A leucine at the end of a β-strand sits at the centre of this site on a PilZ domain-containing protein from Uliginosibacterium, where a 64-residue minibinder meets both its backbone and its side chain. All structures and binding effects described here are model predictions, and experiments might show otherwise.

Target sequence: MLDASDKEPDCSMLTQRERERRAALRRRIDWPLLVTRTTGELLACHAVDVSEEGLRLRSAHAFAPGSLLRLRLQIPGQGECILRSRVCYQVLESDSILTGVRFEQVPPQWGDWLRMAQRC

Starting binder sequence: NPYMNKRERLKAMKDILKITPDDAEGWFILLDGKGKKIRFKNVKAMKKALRKDIKELEKELKKQ

This is the structural model for those sequences.
């Protein structure tokens, strides 16, 4: 069901309870992020929120939904993390593009690193 | 820099048309004229709305 009042679109047709659980675990951030397209092109972006399952990035670049992105995310206090992800949606805002991605591969320590970074 | 001026935004809109297959899966969100988010699951419907928005932005830029 499509609804213009939906505040946070996601990658799937999740139930409202599942969306609420994901929203409760999502943290607003502003972390440097390098995105590599499958073509090898490297783009500087910013991660603007993050959860164990995905993140949203802000950029001046379009990314096709369904495409794969390799993310190099700078996590405060933990260093750089490589995340393989898939584009779920794009929001075309007035002066930027917000891209939602879902992780397909994360390091085994991802959850722990994310929780430790939230304490800073 | 993740922010775009209006001409950069126009280029990004055209890039979305170019790179998005008509059968792409996922959600597309555009803002309407009042800033409300409109979600599209049908890429063709999204592209139709986007082409209209492109023409409107082109008109706006010619007035400047």

That leucine is target Leu92. The binder's first strand pairs with the target backbone from Cys88 to Leu92, while binder Arg9, Met13 and Leu30 gather around the leucine. Binder Ile19, in the first helix, rests on target Ala62, Phe63 and Ala64, and the binder's N-terminal loop lies against target residues including Arg58, Ala60 and Asp95. Each variant is built on and compared with the baseline, the best design so far. All substitutions are in the binder.

## Variant 1: position 16

In the first helix, p.Ile16Phe is predicted to be very harmful. Ile16 only grazes target Ala62 and Gln90, and with phenylalanine the binder has no reliably modelled placement. A rigid aromatic ring may be too bulky for this space, although there are no dependable new contacts to confirm it.

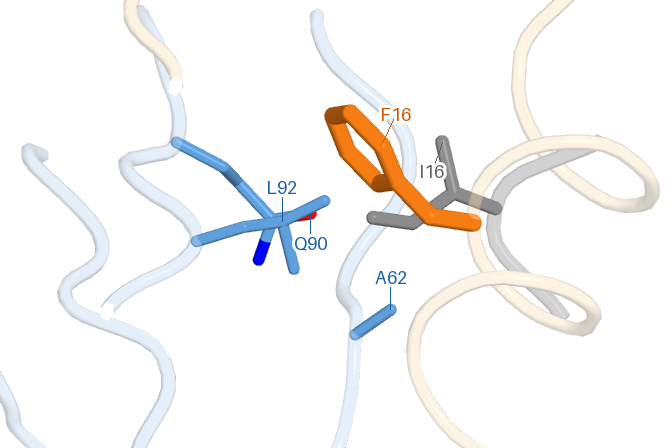
The p.Ile16Phe substitution, with the old side chain in gray, the new one in orange, and target Ala62, Gln90 and Leu92 in blue. Each close-up shows one of several predicted models, with close polar atoms joined by dashes; a bond that most other predictions lack is treated as absent in the text.

## Variant 2: position 4

The N-terminal loop substitution p.Met4Ile is predicted to be severely harmful. Met4 lies against target Ala60, Asp95 and Ser96 and shares a backbone hydrogen bond with Asp95, whereas the variant yields no trustworthy complex. Isoleucine is also hydrophobic but branches next to the backbone, so methionine's reach and flexibility may be what matters.

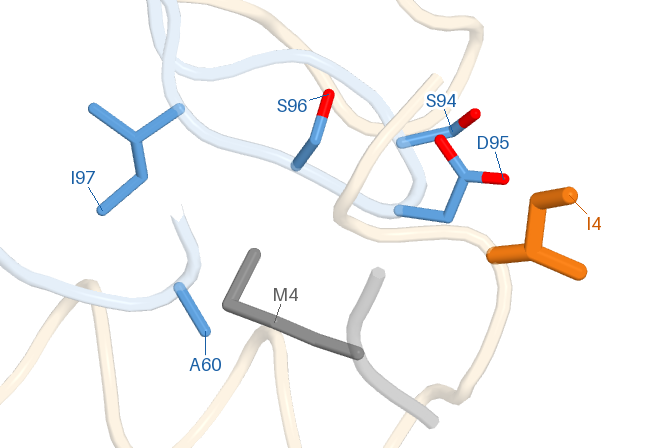
The p.Met4Ile variant laid onto the baseline pose, beside target Ala60, Asp95 and Ser96.

## Variant 3: positions 25 and 37

Together, p.Glu25Lys/p.Lys37Met are predicted to be very harmful. In the baseline, loop residue Glu25 brushes target Pro65 and Gly66, and Lys37, in the second strand, just reaches target Val91. With one charge reversed and another removed, the binder's position becomes uncertain. Such marginal contacts neither explain the loss nor show which substitution causes it.

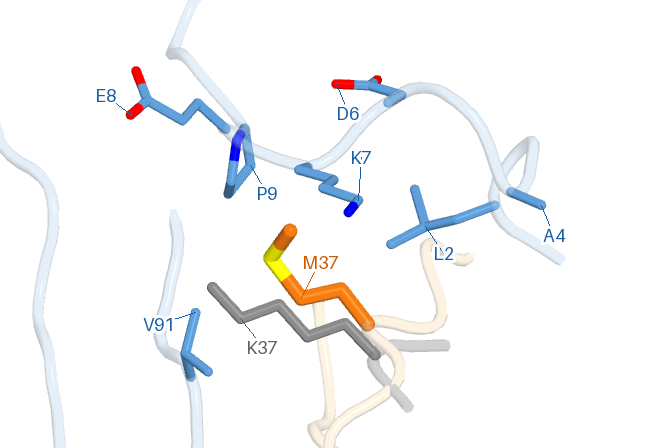
The p.Lys37Met substitution with target Val91 and N-terminal target residues including Asp6, Glu8 and Pro9.

## Variant 4: position 9

A harmful effect is predicted for p.Arg9Phe in the first helix. Arg9 presses against target Leu92 and Ser94 and hydrogen-bonds to the backbone of Glu93 and Ser94. Phenylalanine keeps the packing, but its ring cannot form those bonds. Their loss apparently outweighs new contacts of binder Tyr3 with target Ser96 and binder Thr20 with target Pro65.

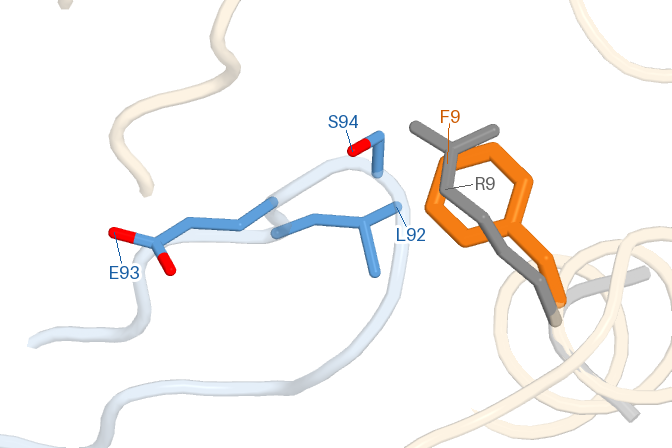
The p.Arg9Phe substitution beside target Leu92, Glu93 and Ser94.

## Variant 5: positions 2 and 16

The pair p.Pro2Val/p.Ile16Met is predicted to be helpful and becomes the baseline. In the N-terminal loop, Val2 keeps proline's contacts with target Arg58 and Ser59 and trades His46 for Cys45. In the helix, Met16 settles onto target Ala62 and Gln90, which isoleucine scarcely reaches, and binder Tyr3 gains target Ser96. A longer, flexible side chain plausibly fills the space at position 16 better, but neither substitution can be credited alone.

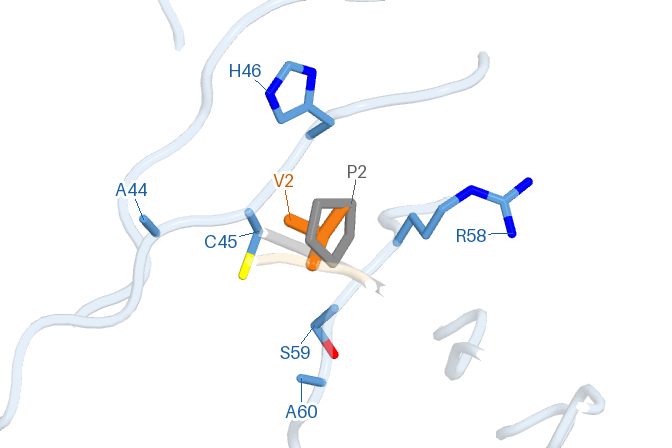
The p.Pro2Val substitution near target Cys45, His46, Arg58 and Ser59.

## Variant 6: position 30

In the first strand, p.Leu30Ile is predicted to be harmless, leaving the design about level with the baseline. Either side chain rests on target Leu92, suggesting that this hydrophobic contact tolerates a change in branching. The baseline keeps Leu30.

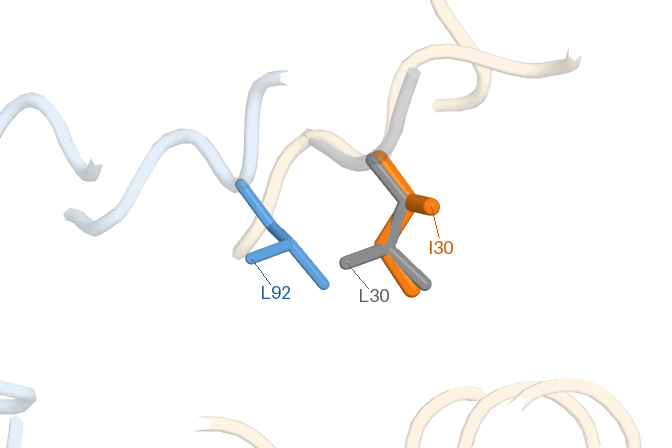
The p.Leu30Ile substitution next to target Leu92.

## Variant 7: position 9

The helix substitution p.Arg9Ile is predicted to be harmful. Isoleucine touches target Asp95 but gives up arginine's packing on Leu92 and Ser94 and its hydrogen bonds to the Glu93 and Ser94 backbone. Binder Leu31 gains a contact with target Val91, which does not compensate. Both hydrophobic replacements thus point to the value of a long hydrogen-bond donor here.

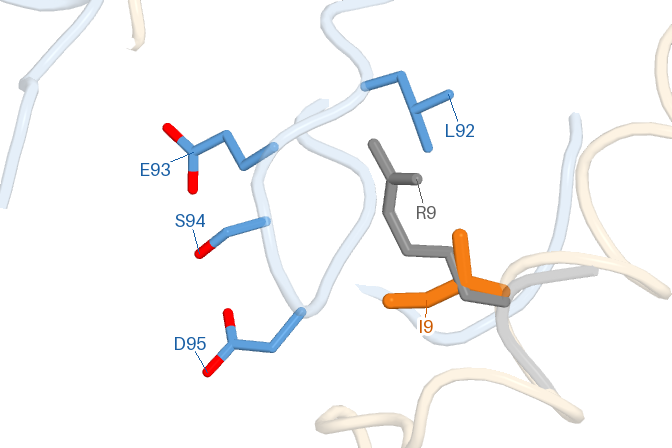
The p.Arg9Ile substitution with target Leu92, Glu93, Ser94 and Asp95.

## Variant 8: position 38

The model predicts p.Ile38Arg, in the second strand, to be harmless but of no clear benefit. Neither residue makes a consistent target contact, which may be why so large a chemical change is tolerated. Binder Ile29 loses its contact with target Pro9 at no evident cost. The substitution is not carried forward.

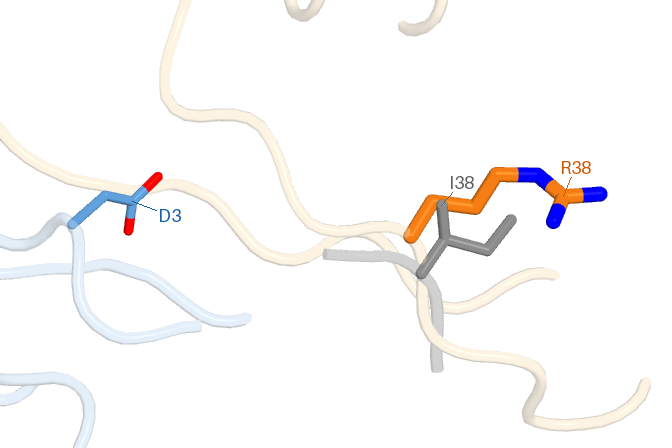
The p.Ile38Arg substitution shown with target Asp3.

## Variant 9: position 3

In the N-terminal loop, p.Tyr3Trp is predicted to be harmful. Tyr3 contacts target Arg58, Asp95 and Ser96. Tryptophan spreads across Cys45, His46, Arg58, Ser59 and Ser96 and forms a backbone hydrogen bond with Asp95. However, binder Val2 loses its hold on target Cys45, Arg58 and Ser59, so the larger ring appears to gain its surface by displacing a neighbour.

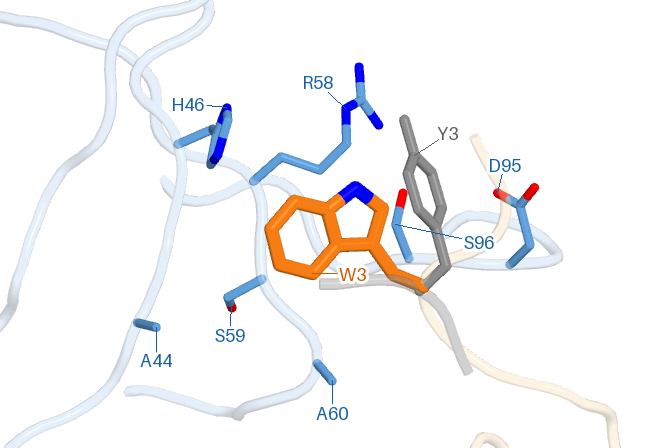
The p.Tyr3Trp substitution among target His46, Arg58, Ser59, Asp95 and Ser96.

## Variant 10: position 31

A helpful effect is predicted for p.Leu31Glu in the first strand, and it joins the baseline. Glutamate preserves leucine's backbone pairing with target Leu92 and its contact with Glu93, while adding a hydrogen bond to the Ser94 backbone. A carboxylate can accept such a bond where a leucine side chain cannot, which probably accounts for the gain despite the negative charge on target Glu93.

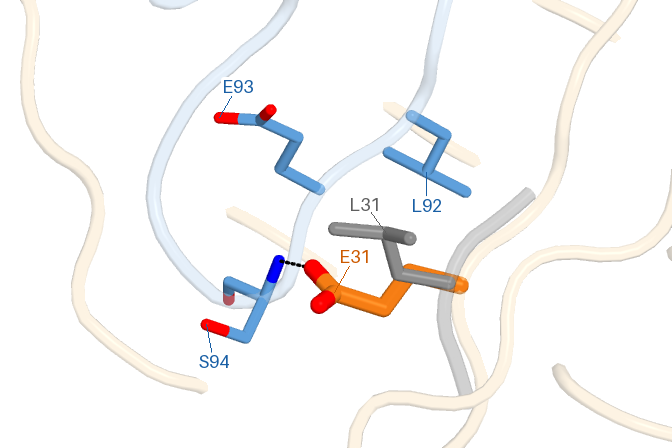
The p.Leu31Glu substitution alongside target Leu92, Glu93 and Ser94.

## Variant 11: position 27

The first-strand substitution p.Trp27Ile is predicted to be harmful. Both residues lie against target Tyr89 and pair with the Gln90 backbone, and isoleucine adds a contact with target Pro9. The contacts therefore do not explain the decline. The broad indole ring may cover the surface better or support the binder's own fold.

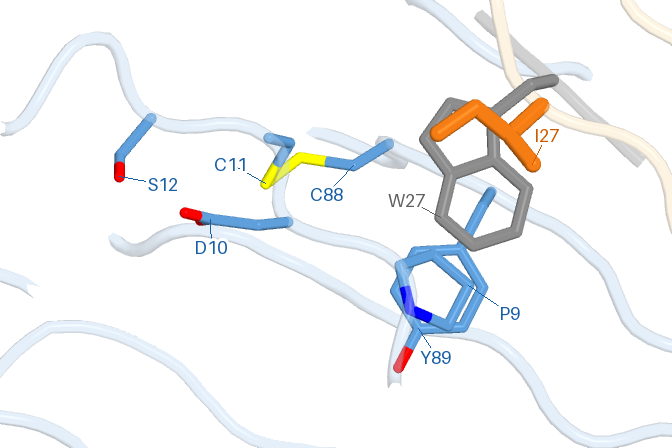
The p.Trp27Ile substitution near target Pro9, Cys88 and Tyr89.

## Variant 12: position 33

In the loop after the first strand, p.Gly33Leu is predicted to be helpful and is carried into the baseline. Neither glycine nor leucine has a lasting target contact, but nearby binder Glu31 now packs against target Ser94. The benefit may be indirect, with a less flexible residue steadying the loop.

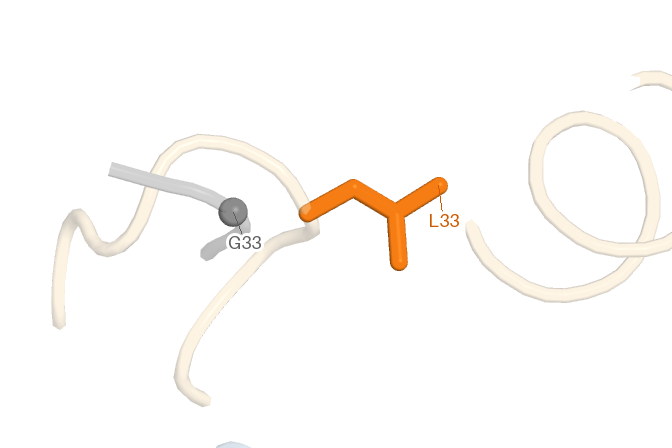
The p.Gly33Leu substitution, with no target residue close enough to be drawn.

## Variant 13: positions 16 and 27

The combination p.Met16Ile/p.Trp27Thr is predicted to be very harmful. Restoring isoleucine shifts the helix contact from target Ala62 to Leu92. Thr27 only skims target Tyr89 and Gln90, losing tryptophan's firm contact with Tyr89 and its backbone bonds to Cys88 and Gln90. Binder Glu31 also comes close to the like charge of target Glu93. Weaker strand pairing and repulsion could both contribute, but the substitutions' shares cannot be separated.

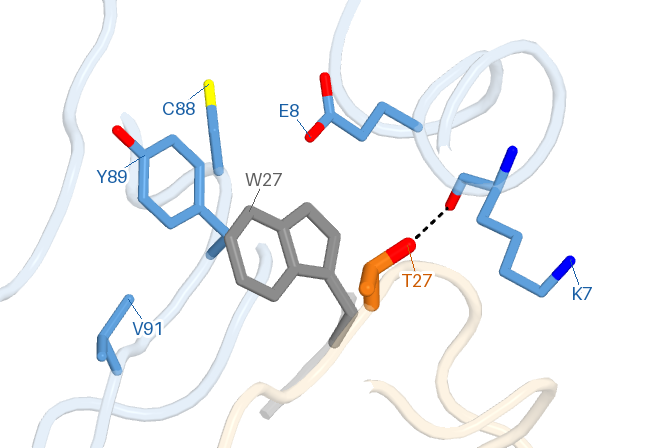
The p.Trp27Thr substitution with target Cys88, Tyr89 and Val91.

## Variant 14: position 12

A severely harmful effect is predicted for p.Ala12Lys in the first helix. Ala12 sits just within reach of target Ala60, Ala62 and Ile97, and the lysine variant has no dependable bound arrangement. This nonpolar patch probably offers too little room for a long, charged side chain. A light contact need not mean that there is space to fill.

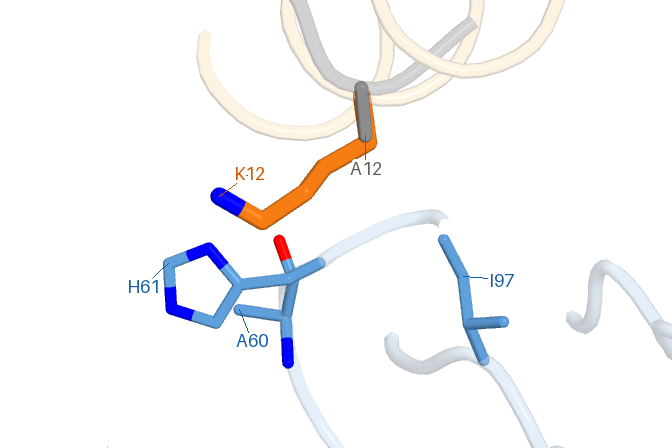
The p.Ala12Lys variant superimposed on the baseline pose, with target Ala60, His61 and Ile97.

## Variant 15: positions 4 and 19

Introduced together, p.Met4Gln/p.Ile19Phe are predicted to be highly harmful. In the baseline, loop residue Met4 engages target Ala60, Asp95 and Ser96, while helix residue Ile19 covers target Ala62, Phe63 and Ala64. The variant cannot be placed with confidence. Glutamine adds polarity at one hydrophobic contact and phenylalanine adds bulk at the other, and either or both could be responsible.

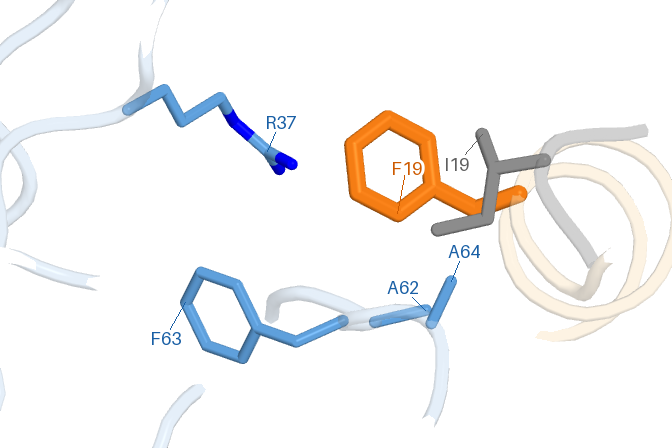
The p.Ile19Phe substitution, with the variant laid onto the baseline pose near target Ala62, Phe63 and Ala64.

## Variant 16: positions 12 and 29

The model predicts p.Ala12Leu/p.Ile29Asn to be very harmful. Baseline Ile29, in the first strand, pairs with the backbone of target Gln90 and Leu92 and leans on Val91, while Ala12 lightly meets target Ala60, Ala62 and Ile97. No convincing complex emerges for the variant. Leucine may crowd position 12, as suggested for lysine, and asparagine is more polar and less suited to a strand than isoleucine. Neither effect is isolated.

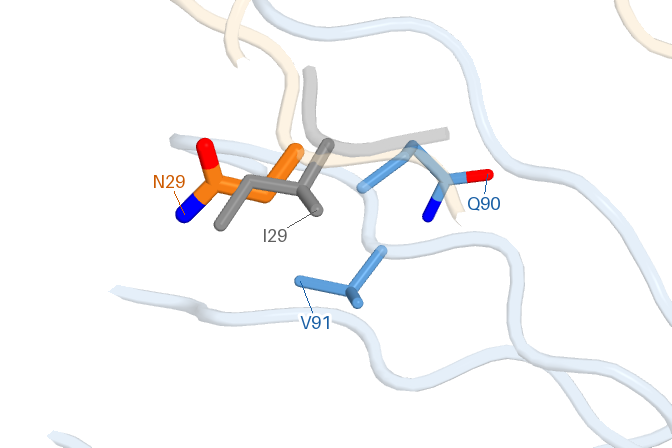
The p.Ile29Asn substitution, with the variant overlaid on the baseline pose beside target Gln90 and Val91.

## Variant 17: positions 16 and 24

The pair p.Met16Lys/p.Ala24Glu is predicted to be severely harmful. Helix residue Met16 rests on target Ala62, and loop residue Ala24 grazes target Pro65. With both positions charged, the binding geometry is unresolved. The cost of placing charges against nonpolar surface is a plausible cause, though it cannot be assigned to one position.

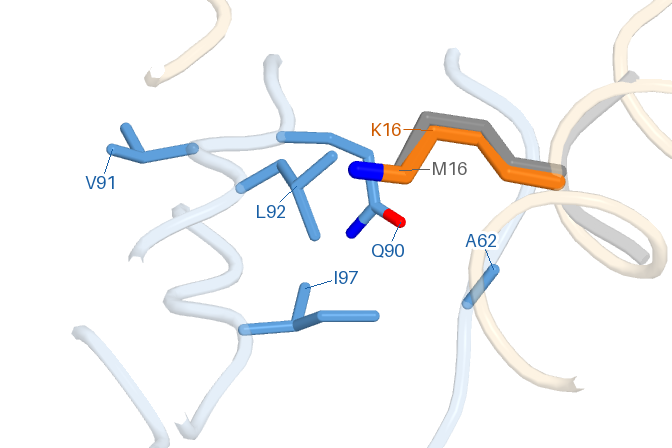
The p.Met16Lys substitution, with the variant laid onto the baseline pose near target Ala62, Gln90 and Leu92.

## Final design and target preferences

The best design is variant 12, which carries p.Pro2Val/p.Ile16Met/p.Leu31Glu/p.Gly33Leu. It is predicted to be far better than the starting binder, and its interface is modelled with confidence.

Final binder sequence: NVYMNKRERLKAMKDMLKITPDDAEGWFILEDLKGKKIRFKNVKAMKKALRKDIKELEKELKKQ

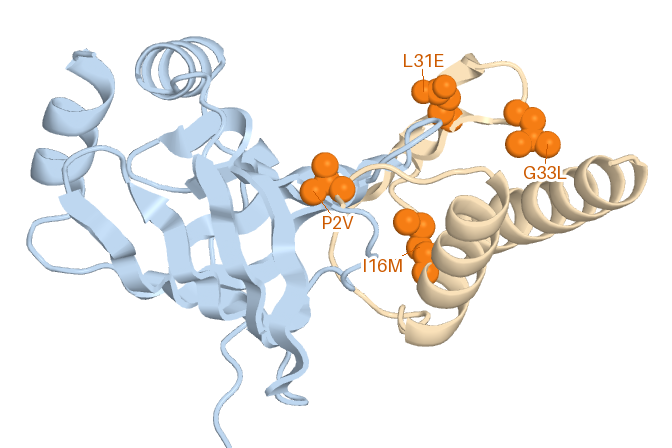
The whole final complex, with the target in pale blue, the binder in pale orange and the side chains that differ from the start as orange spheres.

The predictions favor a binder strand paired with the target backbone from Cys88 to Leu92. Along it, they prefer tryptophan at position 27 against target Tyr89, retain hydrophobic Phe28 and Ile29 against target Pro65 and Val91 respectively, and accept leucine or isoleucine at position 30. The target loop at Glu93 and Ser94 is best served by polar partners, with arginine at binder position 9 and glutamate at 31. In the final complex, Arg9 keeps its hydrogen bonds, Glu31 packs against target Ser94 without its earlier bond to that residue, and binder Lys37 forms a salt bridge with target Glu93.

Around target Ala60 to Ala64, the favored design has flexible methionines at positions 4 and 16, a small alanine at 12 and isoleucine at 19, although support for Met16 and Ile19 comes from paired substitutions. Binder Val2 and Tyr3 share the surface around target Arg58, and leucine is preferred to glycine at position 33 despite having no steady contact.

The predictions disfavor hydrophobic replacements for Arg9, isoleucine at position 4 or 27, tryptophan at 3, phenylalanine at 16 and, probably, any large side chain at 12. They also caution against gaining new contacts at the expense of existing hydrogen bonds or a neighbour's packing.